Engineer: How does a nanobody grip a surface where acidic side chains lie beside a hydrophobic patch, given that burying a carboxylate without a partner is costly? That is the problem on this histidine kinase/HSP90-like ATPase domain-containing protein from Eubacteriales.

Target: MNRMSLTVPASDEWGLVVRTSLGAVGVMANLSLDVIDDLRSAVEEAFDLVTHQERLVEKVTLSCKIEDGLIHIILEAQRAPDAQACDLMDPEVAQLIIGTLVTEVKLEGDQCGIYTVKMSLPTGA

Starting nanobody: QVQLQESGGGLVQAGGSLRLSCAVSGIDFDRAFPYWYRQAPGKQRELVAIINYRGAALYADSAKGRFTISRDNTKNTVYLQMDNLKPEDTAVYYCNAYRRGREYWGQGTQVTVSS

Co-folded model of the target and the binder:
Amino acid sequence: MNRMSLTVPASDEWGLVVRTSLGAVGVMANLSLDVIDDLRSAVEEAFDLVTHQERLVEKVTLSCKIEDGLIHIILEAQRAPDAQACDLMDPEVAQLIIGTLVTEVKLEGDQCGIYTVKMSLPTGA
Amino acid sequence: QVQLQESGGGLVQAGGSLRLSCAVSGIDFDRAFPYWYRQAPGKQRELVAIINYRGAALYADSAKGRFTISRDNTKNTVYLQMDNLKPEDTAVYYCNAYRRGREYWGQGTQVTVSS
């Protein structure tokens, strides 16, 4: 099974590592340059979405697998155990935006923010 | 600091047209996702249209076929062309932008469609 996992600190400079890694996966999956750019943009938005929430996020894990002509991507936030009252977040715009860049997106979250983004798109071959 | 400035609203008769404009500054507009929301009196706000950086657009059902969102990256401006306007299109129209997990809102421009 073709799969990889990468965990990084929840910061902008380490978000670059996540995006760059997905670029390499895209090359391995025979994606065109335009599709790789869209994938990197979707991951950039997903990374920002999970890290810009009301709970402190310590780490972000990228998981990818290639199966049956699809690339499956999961971005997960590891949030600090500290629980505080949070206002309800509305992810509508983020879901629509990421959905313009990949074939399928699913968001998982609570009142403090989105902690998981799942995406998929076809391989190039 | 991010600024979004709407213009082009006003009063128009049913069946007429308006073009809204929104100048955006303070973010990387070429990679941003501009969109329009509207809110009629006593109603919840509703999304009208979104456009991505490649020019692909999504429209609310109420806007399809009548409204067109577009962008000019050389002017950092997003547009909403509204044709065949109806009294139910009367609302405050908000220019918005999404960039890096954050939404930015304009102050809104009033559109009033008389019967």

Analyst: Every binding verdict here rests on computed structures and outcomes, not on measurements. Numbering is sequential along each chain, without an antibody scheme. The target's acidic stretch includes helical residues D34, D37, D38, E44, E45 and D48, while V93, L96, I97 and L101 form the hydrophobic patch.

Engineer: Take the starting nanobody as the parent. What does G101→V in CDR3 do?

Analyst: Computed binding goes up sharply. Glycine only grazes the target, whereas valine packs against target D48, L49 and H52, probably filling unused space. Binder R31 also switches its salt bridge from target D37 to E44. This mutant becomes the parent.

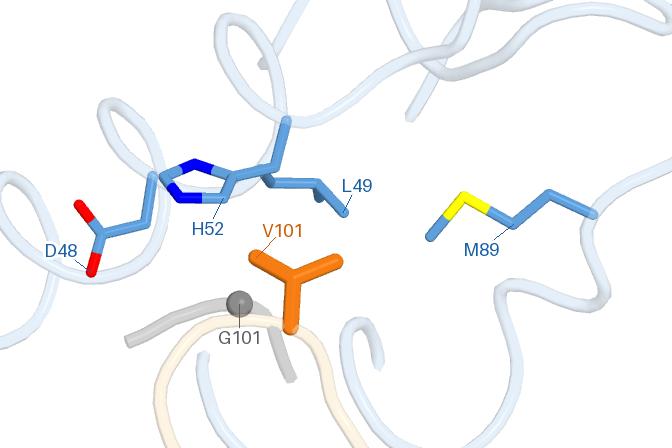
G101→V near target D48, L49 and H52, with the old side chain gray, the new one orange and target residues blue. Throughout, dashed lines are the polar contacts of just the one model drawn; only those that persist from model to model count as bonds in the text.

Engineer: And R100→Y next door?

Analyst: It is strongly disfavored by the calculation. Arginine forms salt bridges with target D12 and D48, while tyrosine merely brushes D48. Removing positive charge from this acidic corner is the likely cost, and the parent stays.

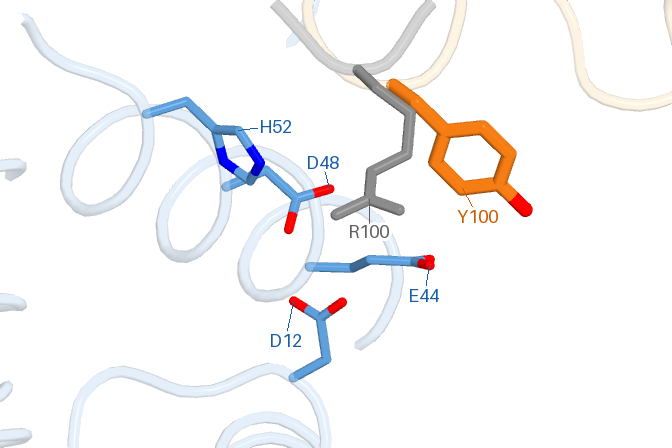
R100→Y with target D12, E44, D48 and H52.

Engineer: What about F33→W and Y35→I in CDR1, with N52→F in CDR2?

Analyst: That mutant is a far poorer predicted binder. Tryptophan gains a hydrogen bond to target E45 but leaves L101, and isoleucine keeps the contact with target V93. Phenylalanine packs on target I97 and T100 but cannot replace asparagine's hydrogen bonds to T100. Binder Y37 and Y53 lose hydrogen bonds too, and no single edit can be blamed.

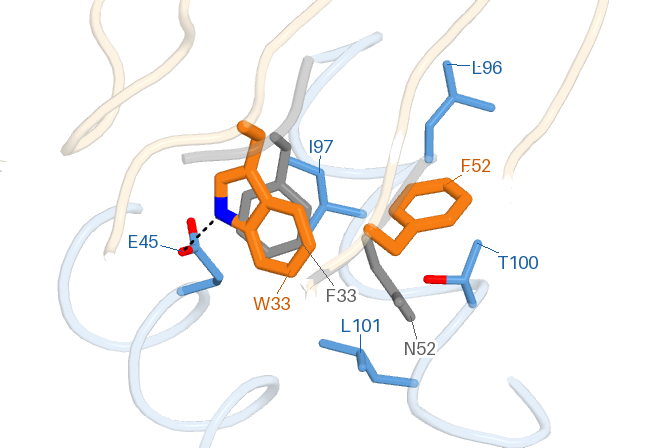
F33→W and N52→F with target E45, I97, T100 and L101.

Engineer: Does F33→I work alone?

Analyst: No, computed binding drops steeply, and no reliable pose emerges. The parent's ring lies against target E45, I97 and L101. A shorter, branched side chain may span that surface poorly, though there is no dependable structure to show it.

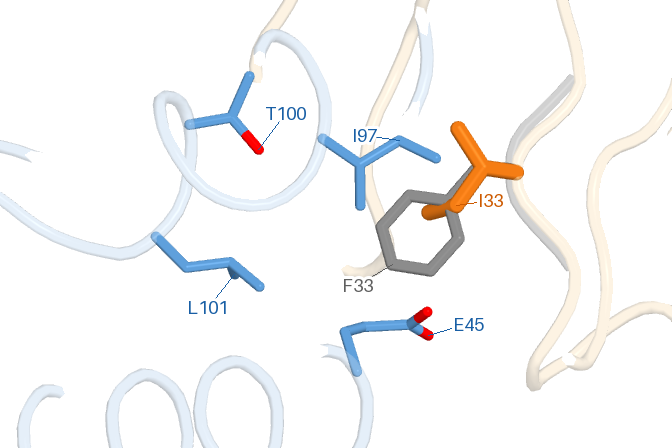
F33→I with target E45, I97, T100 and L101.

Engineer: How does F33→Y compare?

Analyst: It is favored by the calculation and carried forward. Tyrosine packs on the same target residues, E45, I97 and L101, while binder Y53 trades a hydrogen bond to target S41 for one to the D38 backbone. A hydroxyl may suit this partly polar spot, but the contacts do not clearly explain the gain.

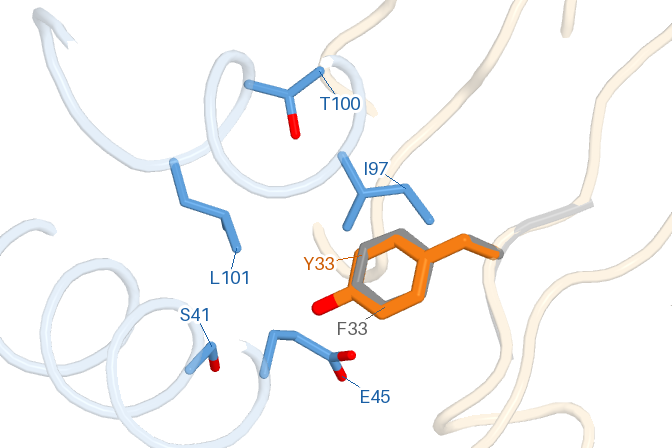
F33→Y with target S41, E45, I97 and L101.

Engineer: What happens with N52→S?

Analyst: The edit is computed to be very unfavorable. Asparagine hydrogen-bonds to target T100, including its backbone, and packs against T100 and L101. Serine hardly reaches either residue, suggesting that polarity is not enough without the amide's length and geometry.

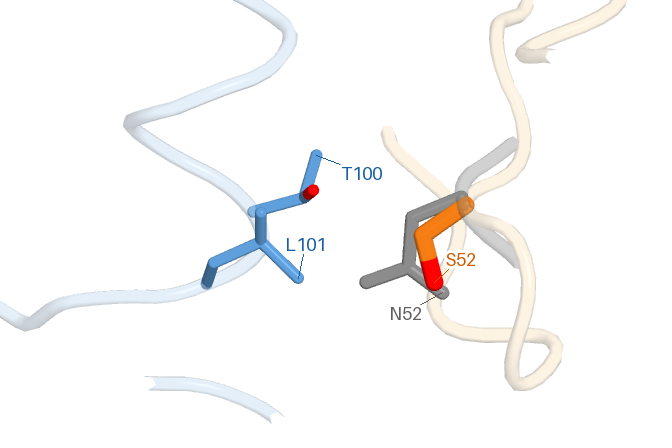
N52→S with target T100 and L101.

Engineer: Suppose Y35→L, N52→D and Y98→V come together, one in each CDR.

Analyst: Computed binding falls a long way, leaving no trustworthy pose. In the parent, binder Y35 covers target V93, and binder Y98 covers V93, A94 and I97. Smaller side chains could expose that patch, and aspartate lacks the amide donor available to target T100. These effects cannot be separated.

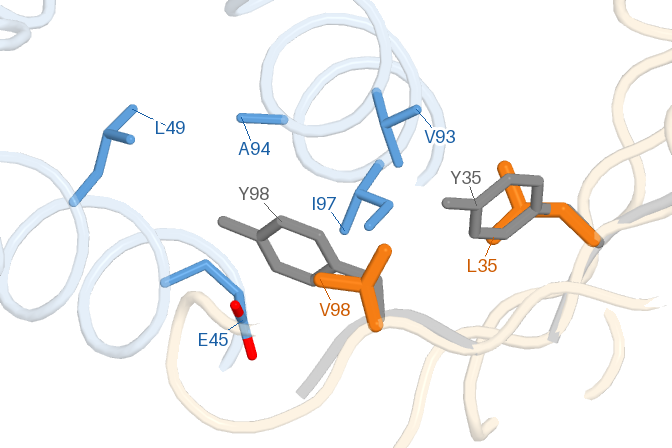
Y98→V and Y35→L laid onto the parent's pose, with target V93, A94 and I97.

Engineer: And Y33→L, R54→M and Y98→V?

Analyst: This too is a much poorer predicted binder, with no settled placement. It removes two rings from the hydrophobic patch, along with the CDR2 arginine that pairs with target D34, D37 and D38. Methionine is long but uncharged, so lost packing and lost attraction are both plausible causes.

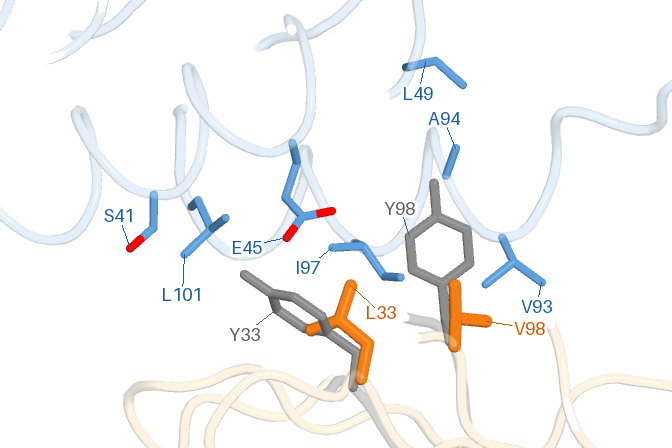
Y98→V and Y33→L laid onto the parent's pose, with target E45, V93, A94 and I97.

Engineer: Where do A56→G and L58→I in CDR2, plus R100→K, leave things?

Analyst: Computed binding is about unchanged, so the parent stays. Glycine skims target T100, and isoleucine keeps T100 but loses L96. Lysine only brushes target D48 and H52, without arginine's salt bridges. Those bridges therefore seem dispensable here, perhaps because a nearby positive charge suffices, although the other edits could be compensating.

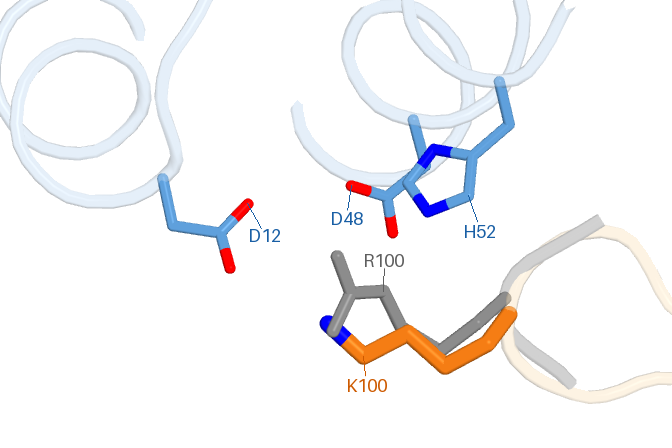
R100→K with target D12, D48 and H52.

Engineer: What of Y53→V in CDR2, with R100→N and E103→H in CDR3?

Analyst: The calculation strongly disfavors them. Tyrosine hydrogen-bonds to target D37 and D38 and packs on S41 and L101, whereas valine just grazes S41. Asparagine loses the salt bridges to target D12 and D48, while histidine preserves packing on target V93. The first two losses are the likelier causes, though neither is isolated.

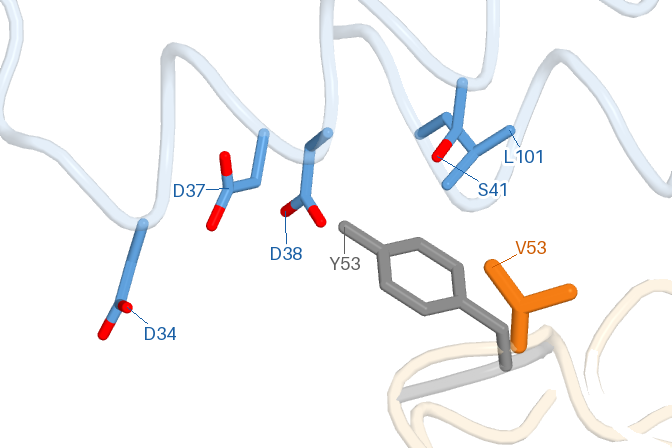
Y53→V with target D37, D38, S41 and L101.

Engineer: How does I50→W in CDR2 fare?

Analyst: It gives a far poorer predicted binder that cannot be placed reliably. The parent's isoleucine already rests against target I97, so the bulky indole probably crowds the interface.

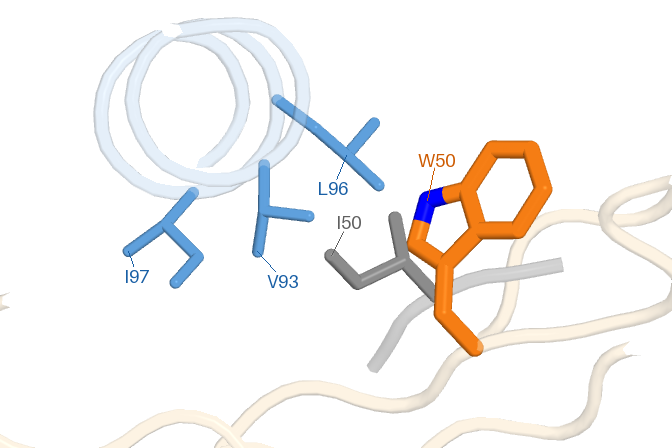
I50→W with target V93, L96 and I97.

Engineer: Next, Y33→R, R54→N and V101→E?

Analyst: Together they are computed to be highly unfavorable, and the pose is uncertain. Judging from the parent, arginine would put charge against target I97 and L101, asparagine would forfeit salt bridges to target D34, D37 and D38, and glutamate would face target D48. Any of these could hurt.

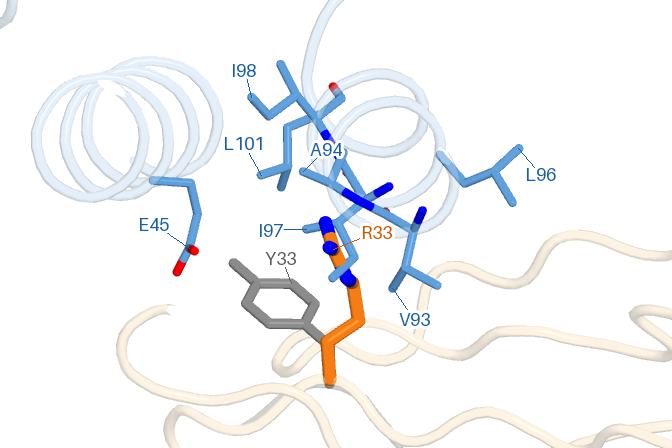
Y33→R laid onto the parent's pose, with target E45, I97 and L101.

Engineer: What follows from N52→Y, R100→K and E103→I?

Analyst: Computed binding goes down heavily, with no credible pose. Lysine was tolerated in an earlier combination, so suspicion falls on the other edits. Tyrosine replaces the compact amide bonded to target T100, and isoleucine replaces a glutamate lying against target V93. The harm to asparagine's bonding would fit its earlier substitutions, but that is an inference.

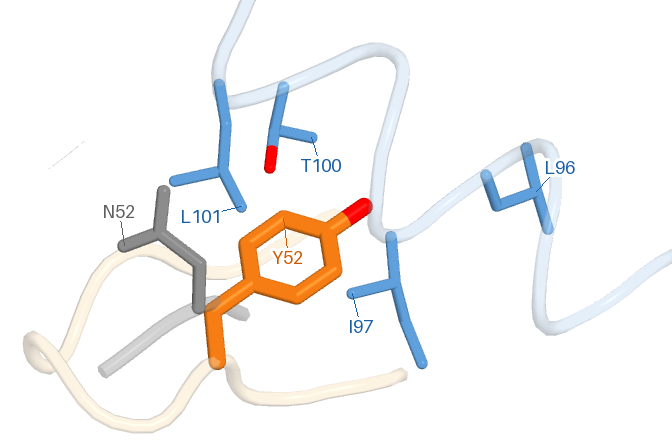
N52→Y with target L96, I97, T100 and L101.

Engineer: Consider Y33→F, R54→I and V101→T.

Analyst: That set is heavily disfavored by the calculation, and its placement is unresolved. Phenylalanine held a pose in earlier parents, so it is unlikely to explain everything. Isoleucine removes the charge facing target D34, D37 and D38, and threonine brings a hydroxyl to the packing against target L49. Their shares are unknown.

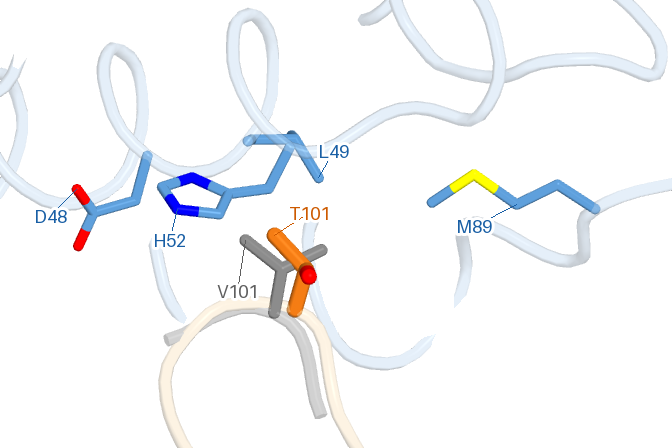
V101→T with target D48, L49, H52 and M89.

Engineer: And Y53→R with A56→G and R102→V?

Analyst: This is a better predicted binder and becomes the parent. Where tyrosine hydrogen-bonded to target D37 and D38, arginine forms salt bridges with target E44 and E45. Binder Y33 gains a hydrogen bond to target E45 while losing contact with L101. Binder positions 56 and 102 make no steady contact before or after, so the new charge pairing is the likeliest explanation, though it is not tested alone.

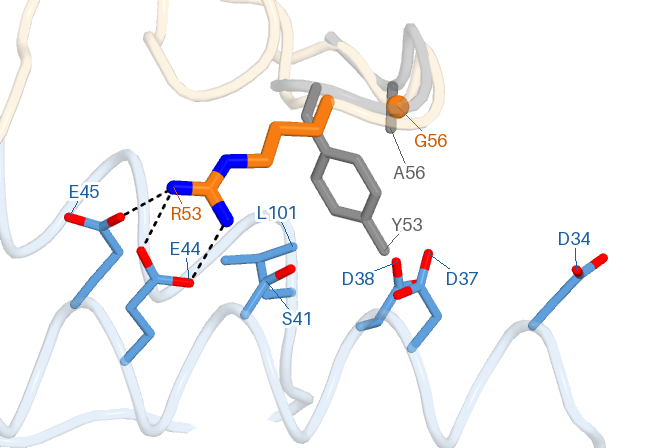
Y53→R and A56→G with target D37, D38, E44 and E45.

Engineer: On that parent, what does Y33→D do?

Analyst: Computed binding goes down, and the edit is dropped. Aspartate still touches target I97, but replaces the hydrogen bond to target E45 with a nearby like charge, which probably repels. Binder N52 also loses its packing and backbone hydrogen bond with target T100.

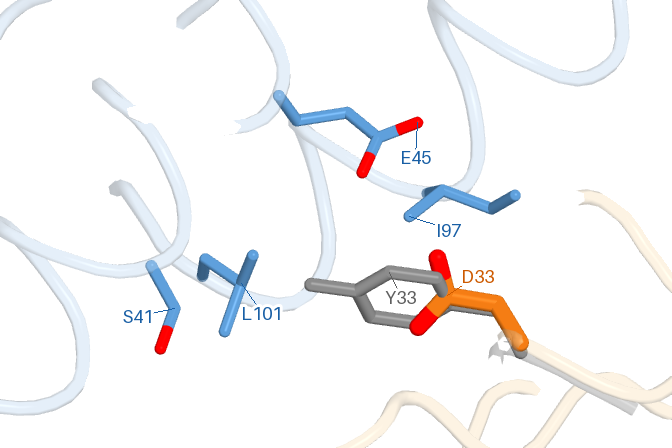
Y33→D with target S41, E45, I97 and L101.

Engineer: Which design comes out best overall?

Analyst: The one carrying F33→Y, Y53→R, A56→G, G101→V and R102→V. It is a far better predicted binder than the starting nanobody, with a confidently modelled interface.

Final nanobody: QVQLQESGGGLVQAGGSLRLSCAVSGIDFDRAYPYWYRQAPGKQRELVAIINRRGGALYADSAKGRFTISRDNTKNTVYLQMDNLKPEDTAVYYCNAYRRVVEYWGQGTQVTVSS

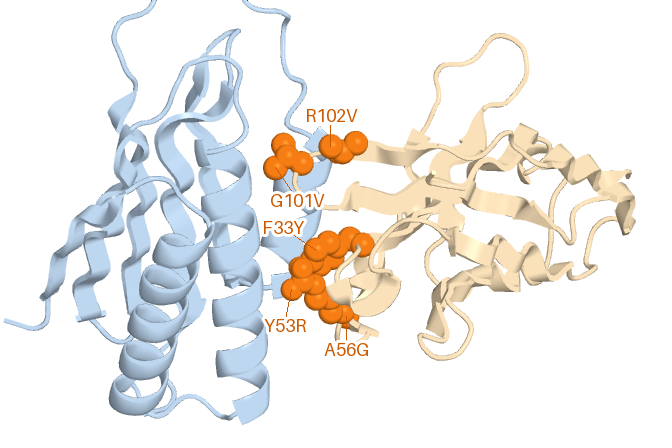
The whole final complex, with the target pale blue, the binder pale orange and side chains that differ from the start as orange spheres.

Engineer: So what does this target want from a binder?

Analyst: The predictions favor positive charges along its acidic stretch: binder R54 at target D34 and D38, binder R31 at target E44, binder R53 at target E44 and E45, and binder R100 at target D12 and D48, where lysine may also serve. Binder R53 and R54 are only ever edited in combinations, and R31 never, so their individual worth is less certain.

For packing, the predictions favor tyrosine at binder position 33 against target E45 and I97, and valine at binder position 101 against target D48, L49 and H52. Binder N52 supplies an amide that fits target T100. Binder Y35 and Y98 cover the patch around target V93, although their edits are never isolated.

They argue against isoleucine or aspartate at binder position 33, tryptophan's bulk at 50, replacing the asparagine at 52, and removing the positive charge at 100.